Reading side-chain changes in a minibinder for a DUF1579 protein

The target, a DUF1579 domain-containing protein from the Telluria group: MSVPQAYEGLWRRKGIWRTNGSSDLVTPVWWFQAADFHIDLRIPVDRKAMTGFAGTTVVEGERCEWRPEIAYPFVSPELDAGFMRFDSDDALHEAGVDGSYKEDWWREAGGPATSNRTVLEDGRIQYEIACGEFLARATGKPHKAADITIWRQTPGGPWRIIASTTAARENVIVETP

The starting minibinder, 78 residues long: DKVFDALVLQVVIVVEMYADGIIDEDQKDDQIDSLYDVAVELYGKVTDDPEEIEKYFDDAKDAGFKIVLERTGTDYRH

This is the structural model for those sequences.
């Protein structure tokens, strides 16, 4: 059951507003979406609160549900679903199905996105999603902390890690991811 | 040494997550142990000697635990 093509791409969060009155307009969030899979990484200033996840996405009508298989620091048991509204081709509004929050997203890179899920020799699960000049990779075992890393390619040049669950990797430049 | 400082920072983050009850001891140990692969990836550009890489990583771990000890008064090493 593939996700509608309009969802494919790299989405960045403009903000989240919660019914308790709090909001967050500054935490970097990357949501990579492909036909079947997603990778999400959220890196607040206080990295002890960092989260990320990767797994299957299911869309039925306007309802989008994220079903992570691997995550950092671990897979959350909480339902993650929103009612989605496209305000334009590049702007997406999300309202949590329980009414507790709203999010606005903007498209940093368009689809189509390509994706892959593999199982490595040591049993780790690996998701990859490529979109435009960006690549996201999430690797881990269920019930353990996943490594989630995002690369951006300089036009005609090498890749730079722009975000990672492992701070030491950020800003490292490589010829290939 | 930017690589060393970044490894130390990551150790501090993981240990503080454990101290704050965000992760358990096994998760802390697994995350810290996995940083050896990061040390190989990053410091391995400087040396091929596995003993030098291991020493570098051990020093970064020690420094990270010491920072948490200084901040909290608790030594979280095994």

The site includes the target's Arg47 and Lys48, a ring-rich stretch from Tyr72 to Phe74, Lys144 and Ala145, and a loop running through Thr165 and Thr166 into a short helix at Ala167 to Arg169. The binder faces it with its first two helices and the loop between them. All structures and binding effects here come from computer models, not from measurement. Each design alters the current lead, the best one so far, beginning with the starting sequence.

1. What does phenylalanine in place of Met17 do? Predicted affinity falls sharply. From the binder's first helix, methionine rests against the target's Lys48, Tyr72 and Pro73, whereas the variant cannot be placed reliably. A rigid ring may not fit where a flexible chain does.

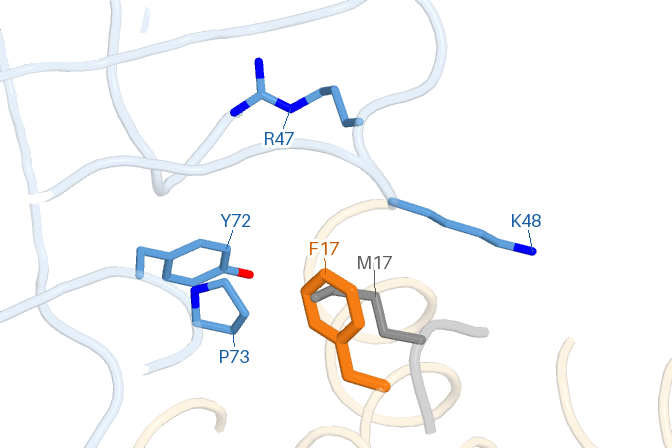
Phenylalanine (orange) in place of Met17 (gray), with target Arg47, Lys48, Tyr72 and Pro73 (blue). Here and below, any dashes link polar atoms that lie close in one sampled model; some don't hold up in repeat predictions, and the text doesn't count them.

2. Does valine in place of Leu7 matter? It is predicted to be harmless, and the current lead stays. Both side chains only graze the target's Ala168 from the first helix, so shortening this one probably gives up little.

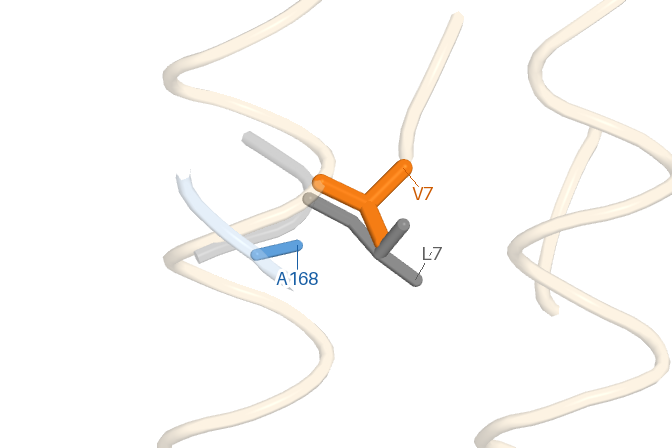
Valine in place of Leu7, with target Ala168.

3. How does leucine in place of Gln10 fare? The design is predicted to bind worse. This first-helix glutamine lies against the target's Thr166 and hydrogen-bonds to the backbone of Thr165 and Ala167. The variant's placement is uncertain, but leucine's side chain cannot form such bonds, which likely explains the loss.

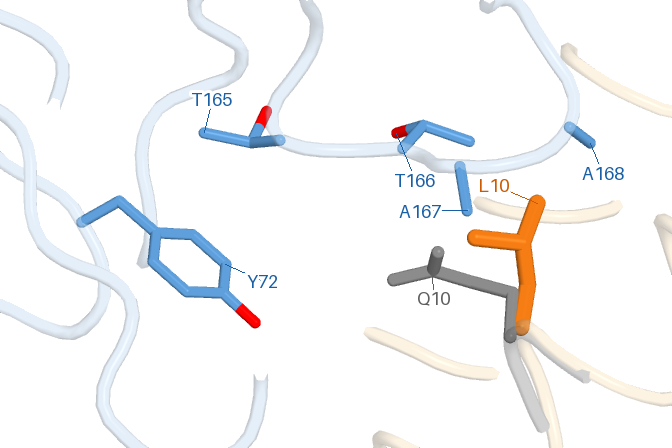
Leucine in place of Gln10, overlaid on the earlier pose, with target Tyr72 and Thr165 to Ala168.

4. What about histidine in place of Leu42, on the second helix? This is a far poorer predicted binder. Leucine covers the target's Ala168, and with histidine no dependable arrangement emerges. A polar ring is plausibly a bad partner for alanine's methyl group.

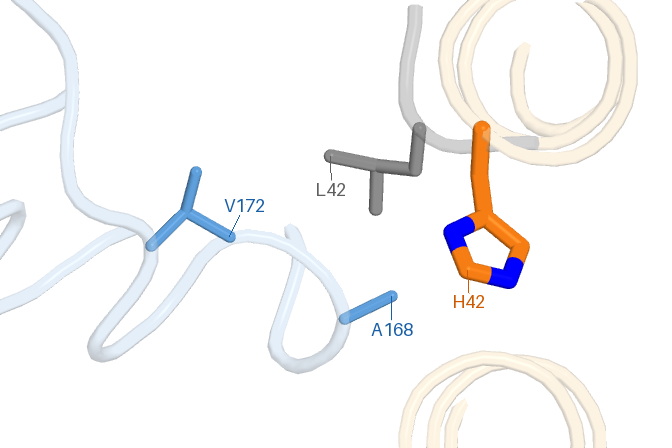
Histidine in place of Leu42, with target Ala168 and Val172.

5. What follows from threonine in place of Ile13? Predicted affinity rises greatly, and this design becomes the current lead. Isoleucine touches the target's Arg47 from the first helix; threonine keeps that contact and also meets Lys48. A smaller, more polar side chain may sit more comfortably beside these charged residues.

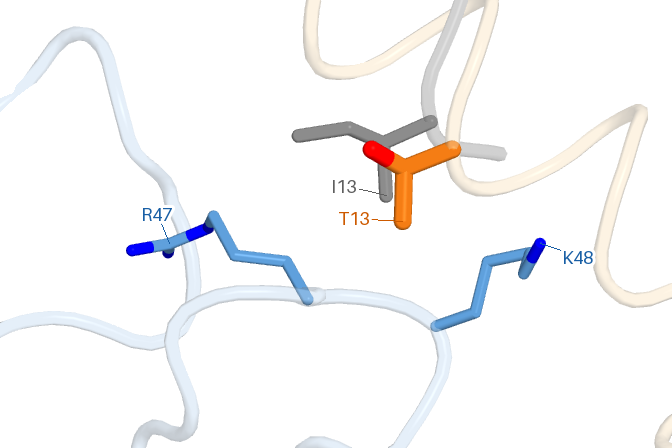
Threonine in place of Ile13, with target Arg47 and Lys48.

6. How does the second helix take phenylalanine in place of Leu42? The substitution is predicted to be very harmful. The ring keeps leucine's contact with the target's Ala168 and reaches Arg169 and Val172, but the binder's Leu7 loses touch with Ala168. The added bulk may nudge the binder out of position despite the wider contact.

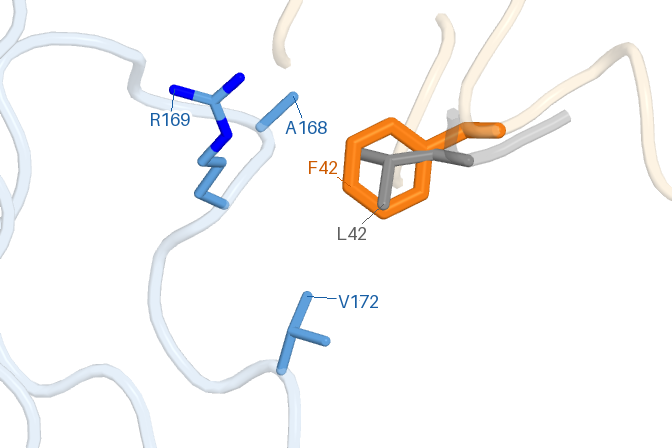
Phenylalanine in place of Leu42, with target Ala168, Arg169 and Val172.

7. What happens with glutamine in place of Met17? The design is predicted to bind better and takes over as the current lead. Glutamine gives up the target's Pro73 but stays against Lys48 and Tyr72, adding hydrogen bonds to the lysine's backbone and to the tyrosine. Those bonds probably supply the gain. Nearby, the binder's Asp20 settles against Lys48 as its Thr13 loses that contact.

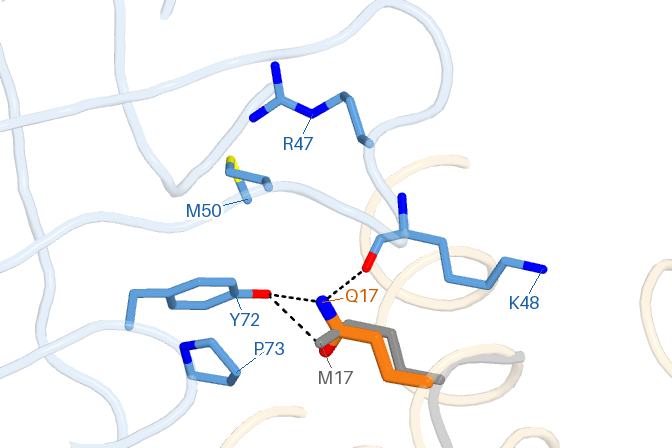
Glutamine in place of Met17, with target Lys48, Tyr72 and Pro73.

8. Does leucine in place of Ala6 change anything? Predicted affinity falls. Either residue meets the target's Ala167 and Ala168 from the first helix, so the contacts alone do not explain the drop. The gap may simply be too narrow for leucine.

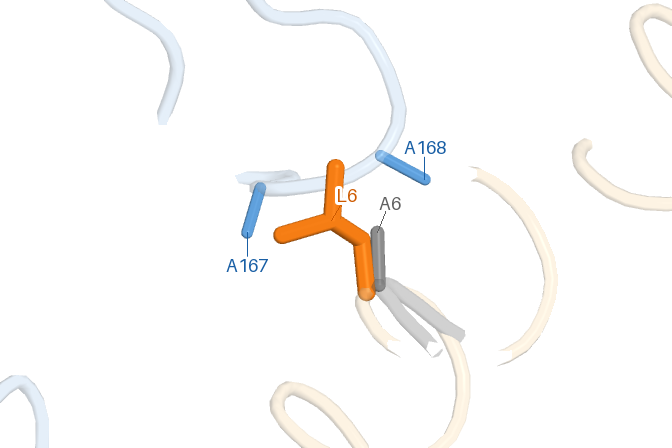
Leucine in place of Ala6, with target Ala167 and Ala168.

9. What does alanine in place of Gly64 do in the third helix? It is predicted to be harmful. Neither residue keeps contact with the target, although the binder's Gln31 stops resting against the target's Tyr72. The extra methyl group might shift the binder's helices, but the cause is unclear.

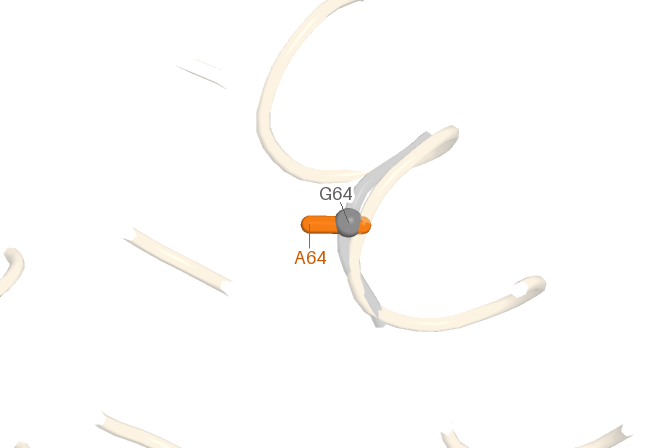
Alanine in place of Gly64, with no target residue near enough to draw.

10. How does tryptophan in place of Glu41 turn out? The design is predicted to bind much worse. This second-helix glutamate forms a salt bridge with the target's Arg169, and the variant finds no trustworthy fit. Lost charge, added bulk or both could be responsible.

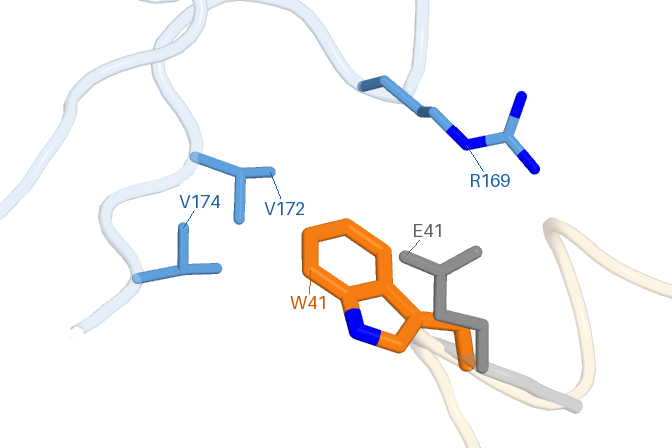
Tryptophan in place of Glu41, overlaid on the earlier pose, with target Arg169, Val172 and Val174.

11. Is there any effect from isoleucine in place of Val46? Predicted affinity holds about level, so valine stays. Neither residue has a lasting target contact from this second-helix position, which presumably leaves room for a conservative swap.

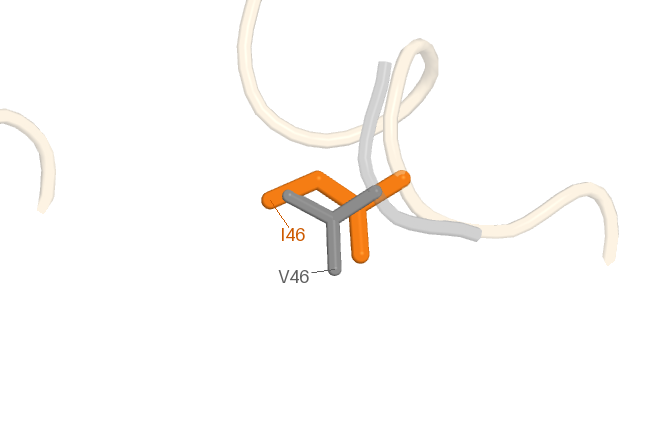
Isoleucine in place of Val46, with no target residue near enough to draw.

12. What comes of methionine in place of Gln27? It is predicted to be harmless but brings no gain and is not kept. Glutamine brushes the target's Phe74 and His143 from the second helix. Methionine leans more fully on Phe74, while the binder's Gln31 loses its packing against the target's Tyr72, so the changes may cancel.

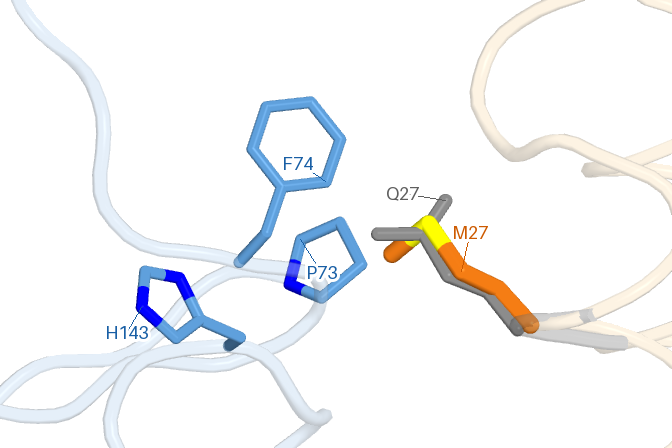
Methionine in place of Gln27, with target Pro73, Phe74 and His143.

13. And aspartate in place of Gln10? This is a far better predicted binder and becomes the current lead. The hydrogen bonds move from the target's backbone at Thr165 and Ala167 to Ala167 and Ala168, and aspartate nestles against Thr166 and Ala167. Its negative charge likely suits the backbone NH groups exposed at the start of that short helix. The gain comes even though the binder's Gln31 lets go of the target's Tyr72.

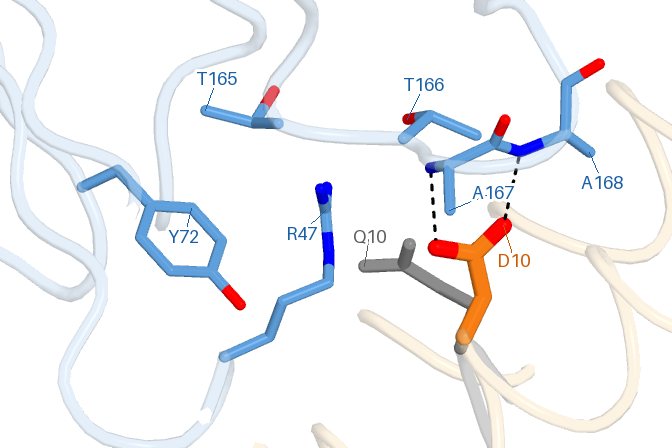
Aspartate in place of Gln10, with target Arg47, Tyr72 and Thr165 to Ala168.

14. What is the effect of leucine in place of Asp10? Predicted affinity drops steeply, and the model cannot seat the binder with any certainty. Leucine resembles aspartate in shape but cannot reproduce its hydrogen bonds to the target's Ala167 and Ala168, suggesting that this position depends on polar chemistry.

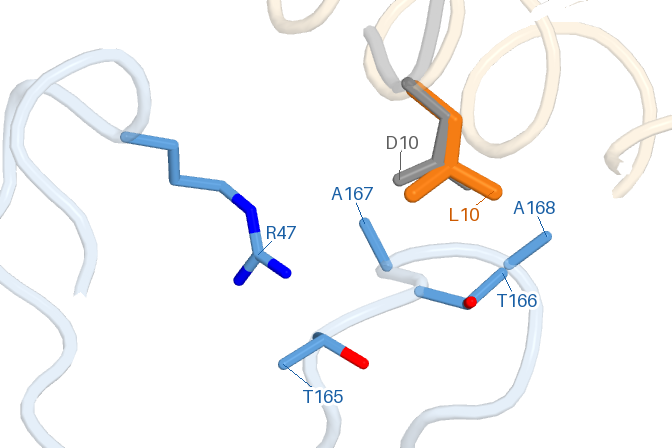
Leucine in place of Asp10, overlaid on the earlier pose, with target Arg47 and Thr165 to Ala168.

15. How does aspartate in place of Val38 compare? It is predicted to be strongly harmful. Valine sits against the target's Thr166 from the second helix. Aspartate keeps that contact and adds a hydrogen bond, while the binder's Asp20 loses its packing against the target's Lys48. Partly burying a charge probably costs more than the bond repays.

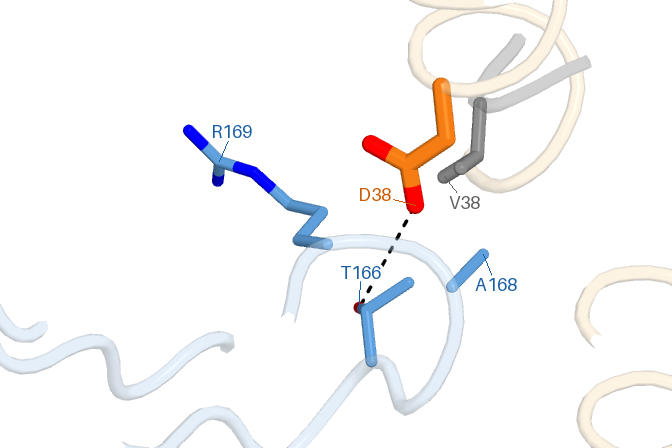
Aspartate in place of Val38, with target Thr166, Ala168 and Arg169.

16. What does arginine in place of Ile22 do in the binder's loop? Predicted binding is essentially unchanged, and the current lead stands. Isoleucine skims the target's Lys48, Pro73 and Phe74. Arginine hydrogen-bonds to the target's backbone at Lys48 and Met50 and lies against Ala49 and Pro73. The cost of immobilizing a long, well-hydrated side chain may offset these additions.

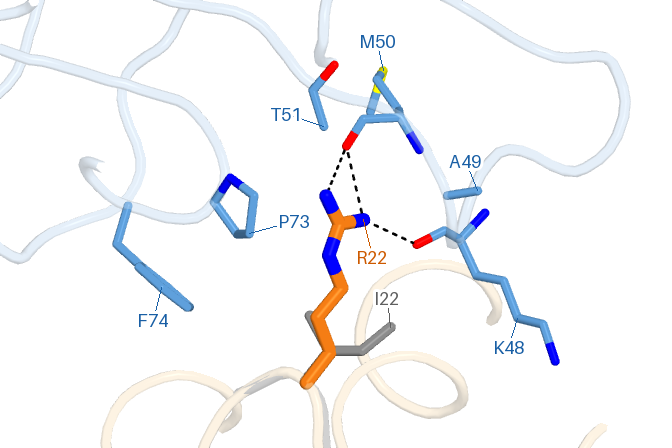
Arginine in place of Ile22, with target Lys48 to Thr51, Pro73 and Phe74.

17. Does leucine in place of Ile23 make a difference? The design is predicted to bind about as well, and isoleucine is retained. From the loop, isoleucine touches the target's Pro73 and Phe74. Leucine keeps only Phe74, and the binder's Gln17 no longer presses against the target's Tyr72. These losses appear to matter little.

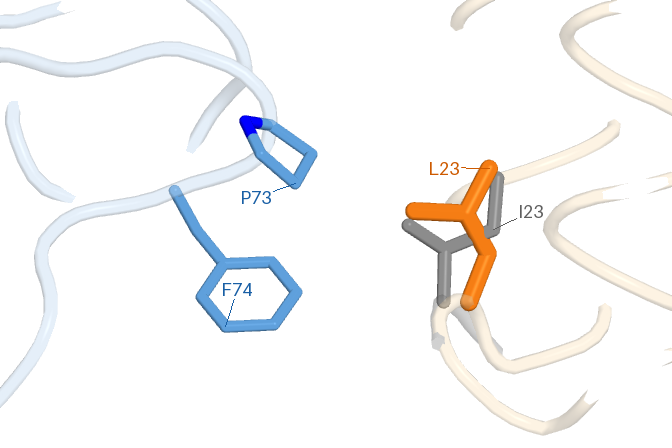
Leucine in place of Ile23, with target Pro73 and Phe74.

The best design overall carries Asp10, Thr13 and Gln17 and is a far better predicted binder than the start: DKVFDALVLDVVTVVEQYADGIIDEDQKDDQIDSLYDVAVELYGKVTDDPEEIEKYFDDAKDAGFKIVLERTGTDYRH

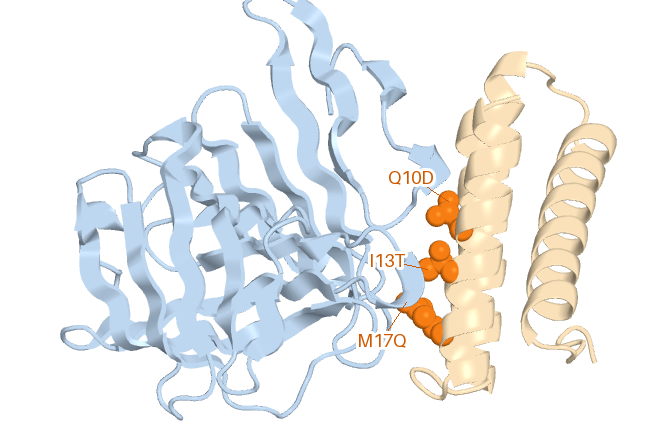
The final complex, with the target pale blue, the binder pale orange and the side chains that differ from the start as orange spheres.

Against this target, the predictions favor a first helix with well-placed polar side chains: aspartate at position 10 for the backbone of the target's Ala167 and Ala168, threonine at 13 beside Arg47, and glutamine at 17 to hydrogen-bond with Lys48 and Tyr72. Around these, they favor modest nonpolar side chains, with the binder's Ala6, Val38 and Leu42 covering the target's Thr166 to Ala168. They also favor keeping the binder's Glu41 opposite the target's Arg169. The binder's Asp20 and Asp30 form modelled salt bridges to the target's Lys48 and Lys144, though no design tests them.

The substitutions tried at binder positions 7, 22, 23, 27 and 46 leave predicted affinity about the same. The predictions argue against rings at 17, 41 and 42, leucine at 6 or 10, aspartate at 38 and alanine at 64, even where the new side chain adds contacts.